The site addressed here, on a ferrous iron transporter FeoA-like domain-containing protein from Methanosarcinaceae, posed a problem of mixed chemistry. Aliphatic side chains, methionines and a proline lay among polar and acidic groups, spread over helix, strands and loops. A binder had to cover the nonpolar surface without paying too much to strip water from the polar groups beside it.

Target sequence, possibly one domain of the protein: MIAENSHLSLNPSLKTTTLSSMEPKKAGKISHLETKNTGILQKLIAMGILPGMPVTLLRRSPSYLFEVDQTRYAVDREIANHIYVSY

Starting nanobody (VHH) sequence: EVQLVESGGGLVQPGGSLTLSCAASGSTSGILLMAWYRQAPGKKRELVAGILFDGRIRYADSVKGRFTISRDNAKNSVYLQMNSLRAEDTAVYYCAVILLDNLGKLHWGQGTLVTVSS

This is the structural model for those sequences.
Amino acid sequence: MIAENSHLSLNPSLKTTTLSSMEPKKAGKISHLETKNTGILQKLIAMGILPGMPVTLLRRSPSYLFEVDQTRYAVDREIANHIYVSY
Amino acid sequence: EVQLVESGGGLVQPGGSLTLSCAASGSTSGILLMAWYRQAPGKKRELVAGILFDGRIRYADSVKGRFTISRDNAKNSVYLQMNSLRAEDTAVYYCAVILLDNLGKLHWGQGTLVTVSS
Repeated sequence: MIAENSHLSLNPSLKTTTLSSMEPKKAGKISHLETKNTGILQKLIAMGILPGMPVTLLRRSPSYLFEVDQTRYAVDREIANHIYVSY
Repeated sequence: EVQLVESGGGLVQPGGSLTLSCAASGSTSGILLMAWYRQAPGKKRELVAGILFDGRIRYADSVKGRFTISRDNAKNSVYLQMNSLRAEDTAVYYCAVILLDNLGKLHWGQGTLVTVSS
């Protein structure tokens, strides 16, 4: 099987980081989700946190508050570490 | 391995309509998302619409009210009805899926060109 398409990013020339490491109040885009935990993956997809959606981290404490498509979410660090963003 | 085949692209006048189709074949168990992305020349690839494994639908703001995504589970197919087309909708449209076992990464089709021009 050829797997090269499975790791293509939407924006390969942009800086990529996790949501947990994103600079607060800076706008970015969700690049990809990366986790072997299928429960976390299904939760993120069900929340509408999809590759290509715009994202802004609003604060890191007491939980990661971020905005995607005009909806705000609060997640712990474990979840935030699986969301990759570019800006 | 999953294979995605897009069809339905073409040349259409502003205000016109077009339906894109994407058929998934091969290893199709565990599809979490079927989606359409697009990339205009010189632009970043962007999400247009997605349909989740539980049937929920997401649209980019730029297409809400004009585009409709739908799915035929029996055929493992996803469709994009595009109405009220504008010049800025001109792009290569890509079908994409997220599979449970692919670490949350997108698998892409080859793309189909949509040109909206007088």

All structures and binding effects described here were computed, and only experiments could confirm them. Residues are numbered sequentially along each chain, not by an antibody scheme. Each mutant carried one change to the binder and was compared with the baseline, the best design up to that point.

## Mutant 1: L103G

Binder L103, in CDR3, rested against target K36 before L103G removed its side chain. Predicted binding was much stronger, and the mutant became the baseline. In place of the K36 contact, G103 formed a main-chain hydrogen bond with the backbone of target T35. The bulky leucine had probably kept CDR3 from settling close to this target loop.

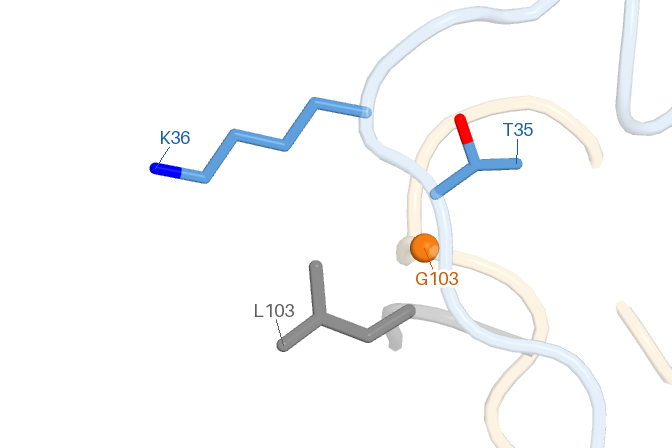
The L103G change beside target T35 and K36, with the old side chain in gray, the new residue in orange and target residues in blue. The close-ups each come from a single predicted structure, whose polar contacts are dashed; a bond that most other predictions lack is treated as absent in the text.

## Mutant 2: I98F

I98F put an aromatic ring in place of a CDR3 isoleucine that lay against target P51. Predicted affinity decreased sharply, so I98 was kept. F98 contacted target L41 and I45 instead of P51, and binder L32 lost its contacts with target L41 and Q42. Binder L47 also shifted from target M53 to L50, while binder L52 and R58 gained contacts with target G48. The ring appeared to crowd L32 off the target helix, at a cost the new contacts did not repay.

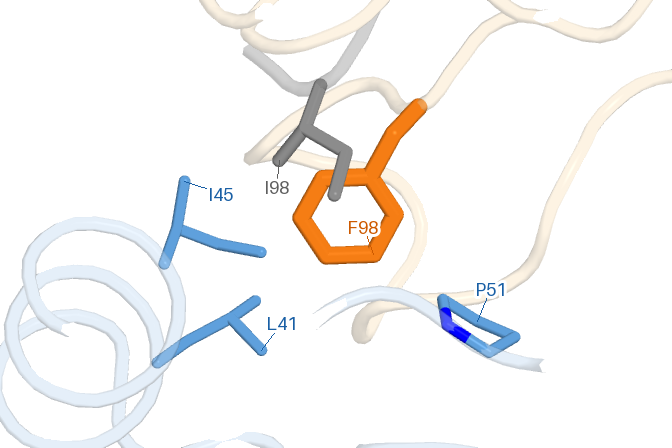
The I98F change with target L41, I45 and P51.

## Mutant 3: D54N

In CDR2, D54 had no persistent contact with the target, and D54N exchanged its carboxylate for a neutral amide. This mutant was expected to be a stronger binder and was carried forward. N54 formed a hydrogen bond to the backbone of target A46, and binder R58 gained a contact with target M53. An amide can donate a hydrogen bond to a backbone carbonyl, which a charged aspartate cannot. The gain could also have come simply from removing a negative charge near the helix.

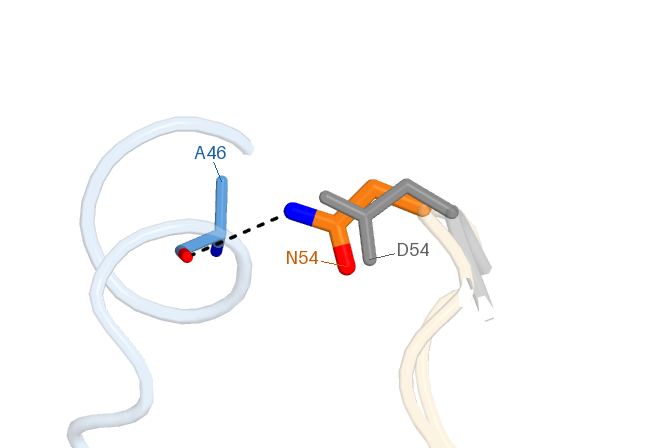
The D54N change next to target A46.

## Mutant 4: L32N

L32N made a CDR1 position polar where leucine had nestled against L41, Q42 and I45 of the target helix. The result was far weaker predicted binding, and the baseline stood. N32 only grazed target I45. Binder F53 lost its contacts with target I45 and A46, and binder L52 with target L50, although binder I98 and L100 reached target I45 and L41, respectively. Leucine probably supplied a hydrophobic anchor that also held CDR2 in place, a role poorly suited to a short, well-hydrated amide.

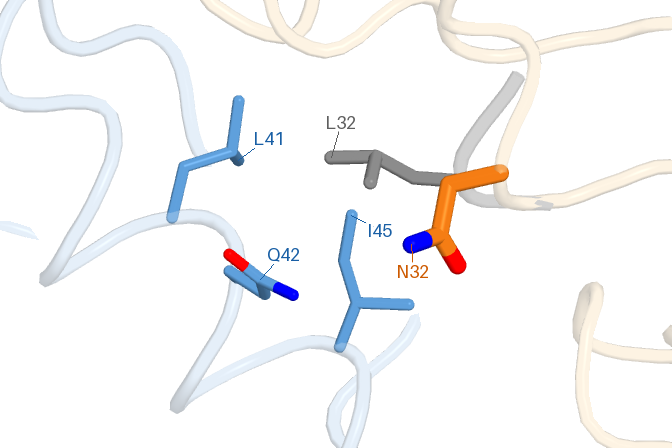
The L32N change with target L41, Q42 and I45.

## Mutant 5: L52T

Binder L52 of CDR2 spanned target I45, A46 and L50, and L52T shortened it. Predicted affinity increased, and T52 joined G103 and N54 in the baseline. The threonine kept only the contact with target I45, but binder N54 now lay against target A46, and binder R56 against target M47 and G48. A smaller side chain seemed to let the rest of CDR2 fit more closely around the end of the helix.

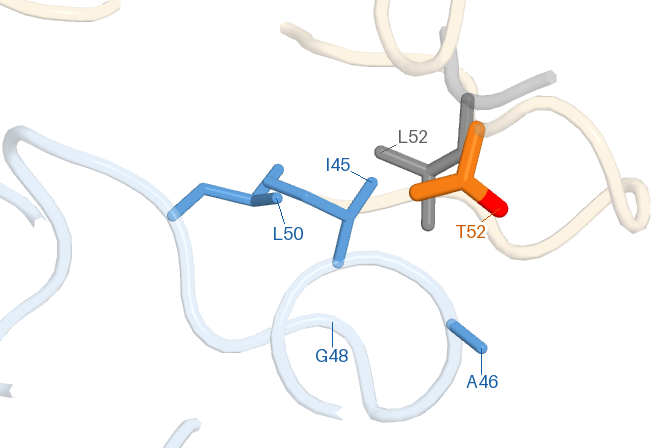
The L52T change among target I45, A46, G48 and L50.

## Mutant 6: G103A

G103A added a methyl group to the CDR3 residue whose backbone was hydrogen-bonded to that of target T35. Predicted binding was essentially unchanged, and glycine stayed. A103 made the same bond. The earlier benefit at this position therefore probably reflected the loss of leucine's bulk more than any conformation unique to glycine.

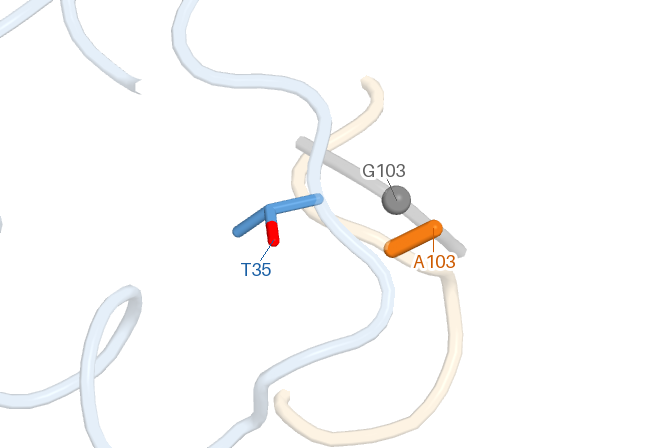
The G103A change beside target T35.

## Mutant 7: L100Q

Binder L100, in CDR3, leaned on T38 and Q42 of the target helix, and L100Q replaced it with an amide side chain. Predicted affinity stayed about level, so the change was not adopted. Q100 traded those packing contacts for a hydrogen bond to target Q42. Both target residues are polar, which may explain why either kind of interaction served about equally well.

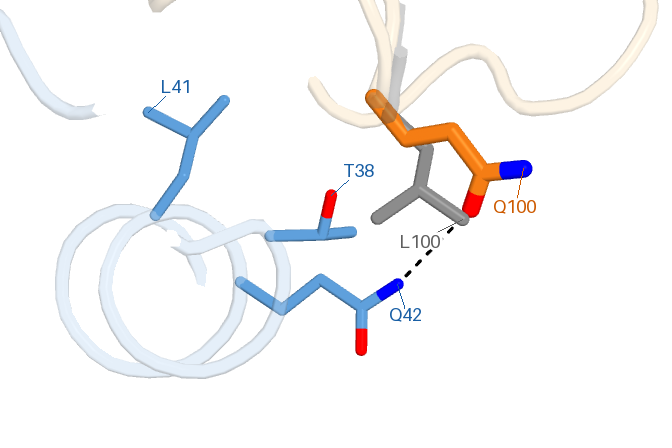
The L100Q change with target T38, L41 and Q42.

## Mutant 8: R58I

R58I replaced a CDR2 arginine that stretched across target G48, L50, M53 and D69. The arginine also formed a salt bridge with D69 and hydrogen bonds to target Y73 and the backbone of M47 and G48. The mutant was expected to bind about as well as the baseline, which retained R58. I58 preserved the packing against target G48, L50 and M53 but made none of the polar bonds. Those bonds may have done little more than repay the cost of desolvating the arginine, leaving nonpolar contact as the useful part.

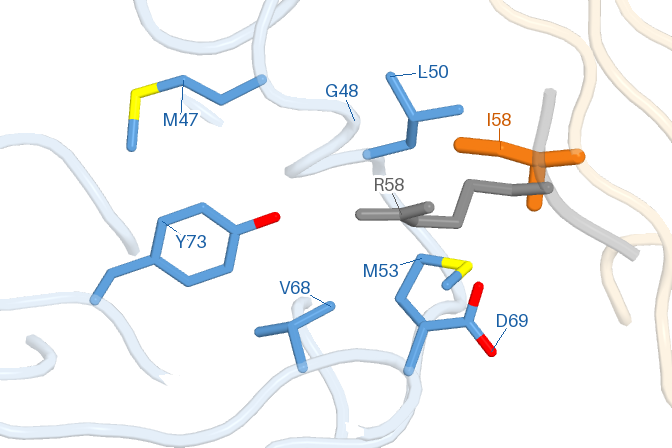
The R58I change among target M47, G48, L50, M53, D69 and Y73.

## Mutant 9: T52A

T52A further trimmed the CDR2 residue that touched target I45. No appreciable difference in binding was predicted, and T52 remained. A52 still reached I45, as binder I98 now did too, while binder R56 lost its hydrogen bond to the backbone of target M47. Since alanine matched threonine, the advantage over leucine probably came from small size and did not depend on the hydroxyl group.

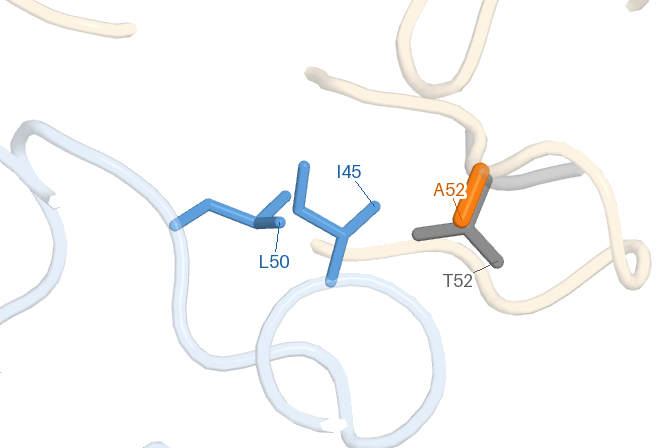
The T52A change with target I45 and L50.

## Mutant 10: G50Q

Binder G50, in CDR2, made only glancing contact with target L50, and G50Q gave it a long polar side chain. This mutant was expected to be a weaker binder and was set aside. Q50 lay against target L50 and hydrogen-bonded to the backbone of target P51, while binder T52 and I98 gained contacts with target L50 and I45, respectively. However, binder Y37 lost its own hydrogen bond to P51, binder L47 left target M53, and binder R58 lost its bond to the target M47 backbone. The glutamine apparently made room for itself by displacing existing interactions.

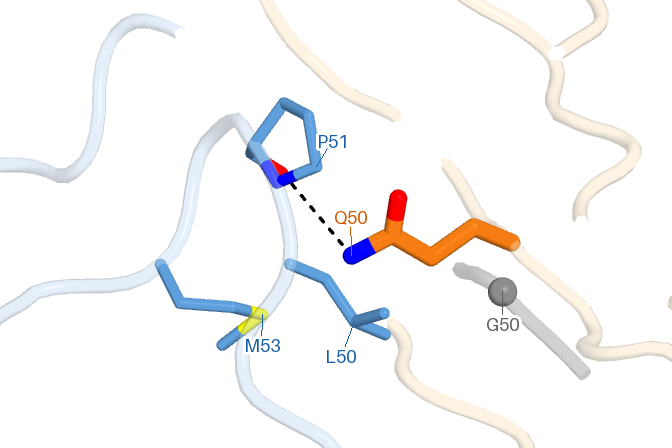
The G50Q change with target L50, P51 and M53.

## Mutant 11: Y59N

Y59N removed a CDR2 aromatic ring at a position that only brushed target M53. Predicted affinity hardly moved, and the baseline was left as it was. N59 had no lasting contact with the target, suggesting that this position lay too far toward the edge of the interface to contribute much.

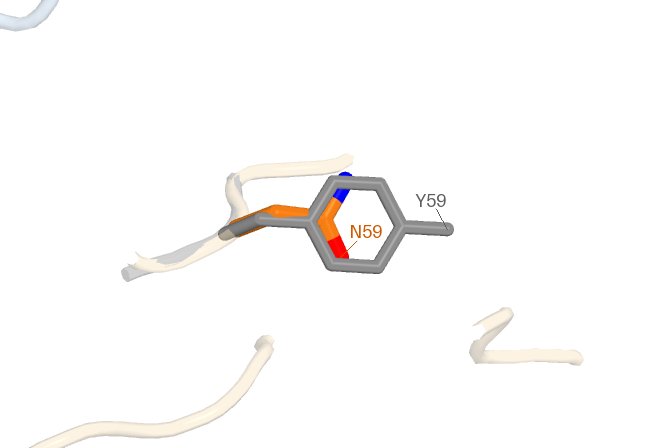
The Y59N change, with no target residue near enough to be drawn.

## Mutant 12: N54V

Binder N54 touched target A46 and hydrogen-bonded to its backbone, and N54V substituted a nonpolar side chain. Predicted binding was comparable, and asparagine was kept. V54 sat against A46 without the hydrogen bond. Because two quite different neutral residues performed alike, the improvement over aspartate was more plausibly due to loss of the charge than to that bond.

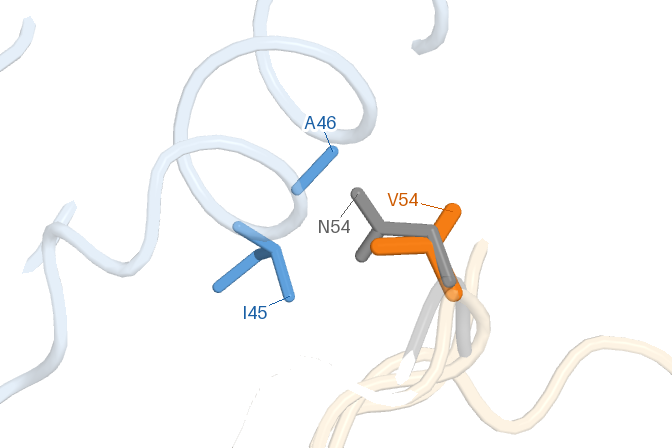
The N54V change beside target I45 and A46.

## Mutant 13: G104A

In CDR3, G104 skimmed target L33, T35 and L41, and G104A added a methyl group there. The change was neutral for predicted affinity and was not carried forward. A104 settled against target L33, while the backbone hydrogen bond between binder G103 and target T35 disappeared. Either the new contact offset that loss or the bond itself was worth little.

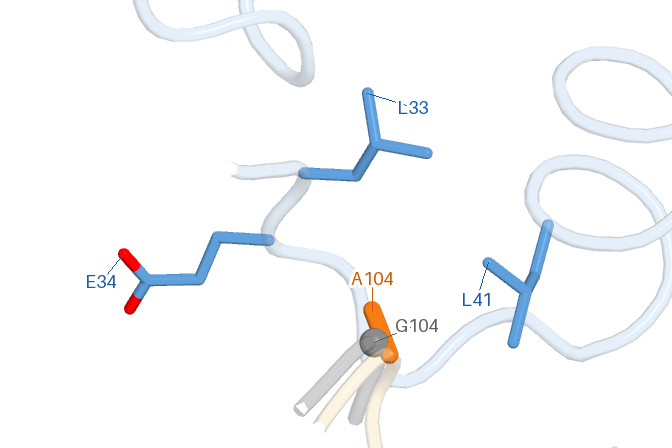
The G104A change with target L33, E34 and L41.

## Mutant 14: G104R

G104R placed a long, positively charged side chain at the same glycine, which lay loosely against target L33, T35 and L41. Predicted binding was weaker, so G104 stayed. R104 made only marginal contact with target L8, L33, E34 and T35, forming no salt bridge with E34. Binder K44 gained a contact with target N11, and the bond between binder G103 and target T35 was again lost. Unlike alanine, arginine seemed to disturb the loop without making a firm contact of its own in return.

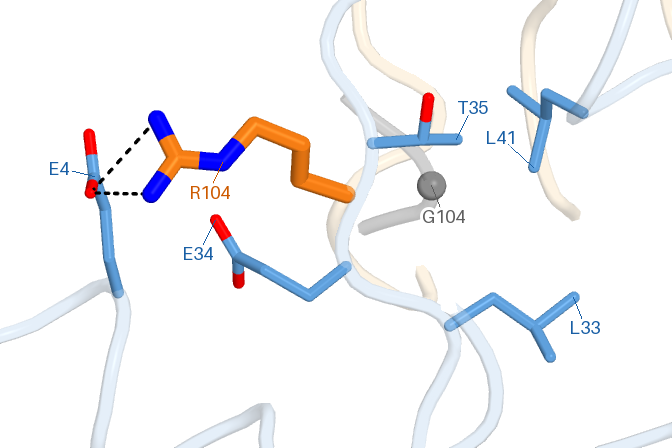
The G104R change among target E4, L33, E34, T35 and L41.

## Mutant 15: L100A

L100A cut back the CDR3 leucine that contacted target T38 and Q42. The mutant was expected to be neither a stronger nor a weaker binder, and L100 was retained. A100 was only lightly in touch with target T38, L41 and Q42. Together with L100Q, this implied that the leucine's contacts added little net binding energy.

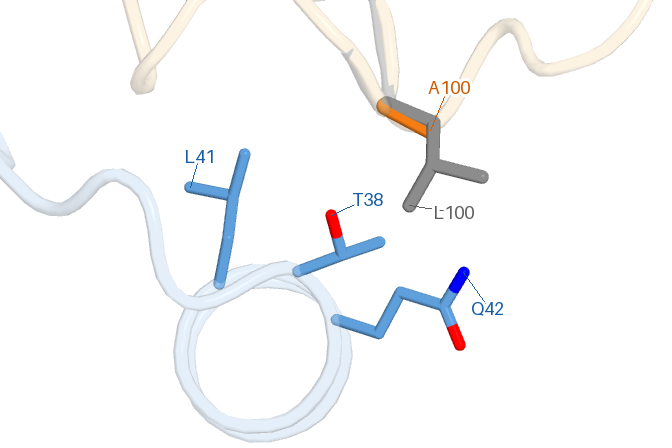
The L100A change with target T38, L41 and Q42.

## Mutant 16: N102S

Binder N102, in CDR3, had no stable partner on the target, and N102S made it smaller while keeping it polar. Predicted affinity increased, making this mutant the baseline. S102 came into only slight contact with target L41, too little to explain the gain. An effect on the shape of CDR3 was possible but not established.

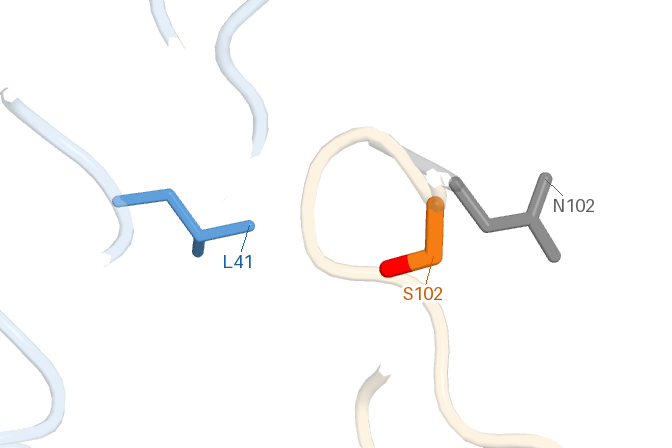
The N102S change near target L41.

## The best design and the preferences of the site

The best design of the series was L103G+D54N+L52T+N102S. Its predicted binding was much stronger than that of the starting nanobody, and its interface was modelled with confidence.

Final sequence: EVQLVESGGGLVQPGGSLTLSCAASGSTSGILLMAWYRQAPGKKRELVAGITFNGRIRYADSVKGRFTISRDNAKNSVYLQMNSLRAEDTAVYYCAVILLDSGGKLHWGQGTLVTVSS

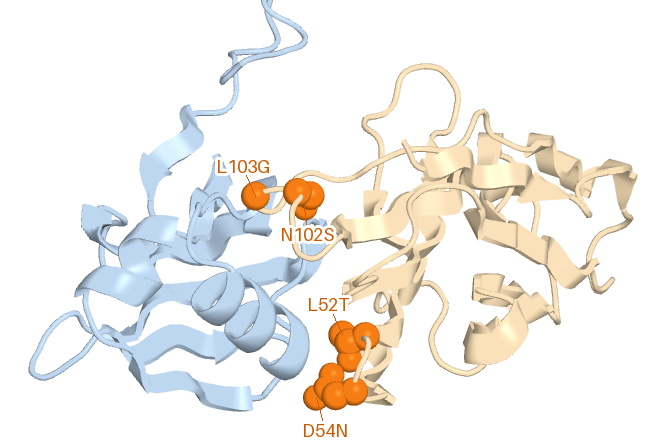
The whole final complex, with the target in pale blue, the binder in pale orange and the side chains that differ from the start as orange spheres.

The predictions favored a binder with aliphatic side chains at two positions: L32 against L41, Q42 and I45 of the target helix, and I98 against target P51. In the final model, binder F53 also covered the helix, binder L33 met target L50, binder L47 met target G52 and M53, and binder Y37 and L106 flanked P51, although none of these was varied. Binder position 58 accepted arginine or isoleucine, both of which covered target G48, L50 and M53. Binder positions 59 and 100 tolerated every substitution tried.

Around these contacts, the predictions favored compact, uncharged binder residues: glycine at 50, threonine or alanine at 52, asparagine or valine at 54, serine at 102, and glycine or alanine at 103 and 104. They argued against a short polar residue at 32, an aromatic ring at 98, a negative charge at 54, and bulky side chains at 50, 52, 103 or 104, where the binder's loops appeared to need a close approach to the target.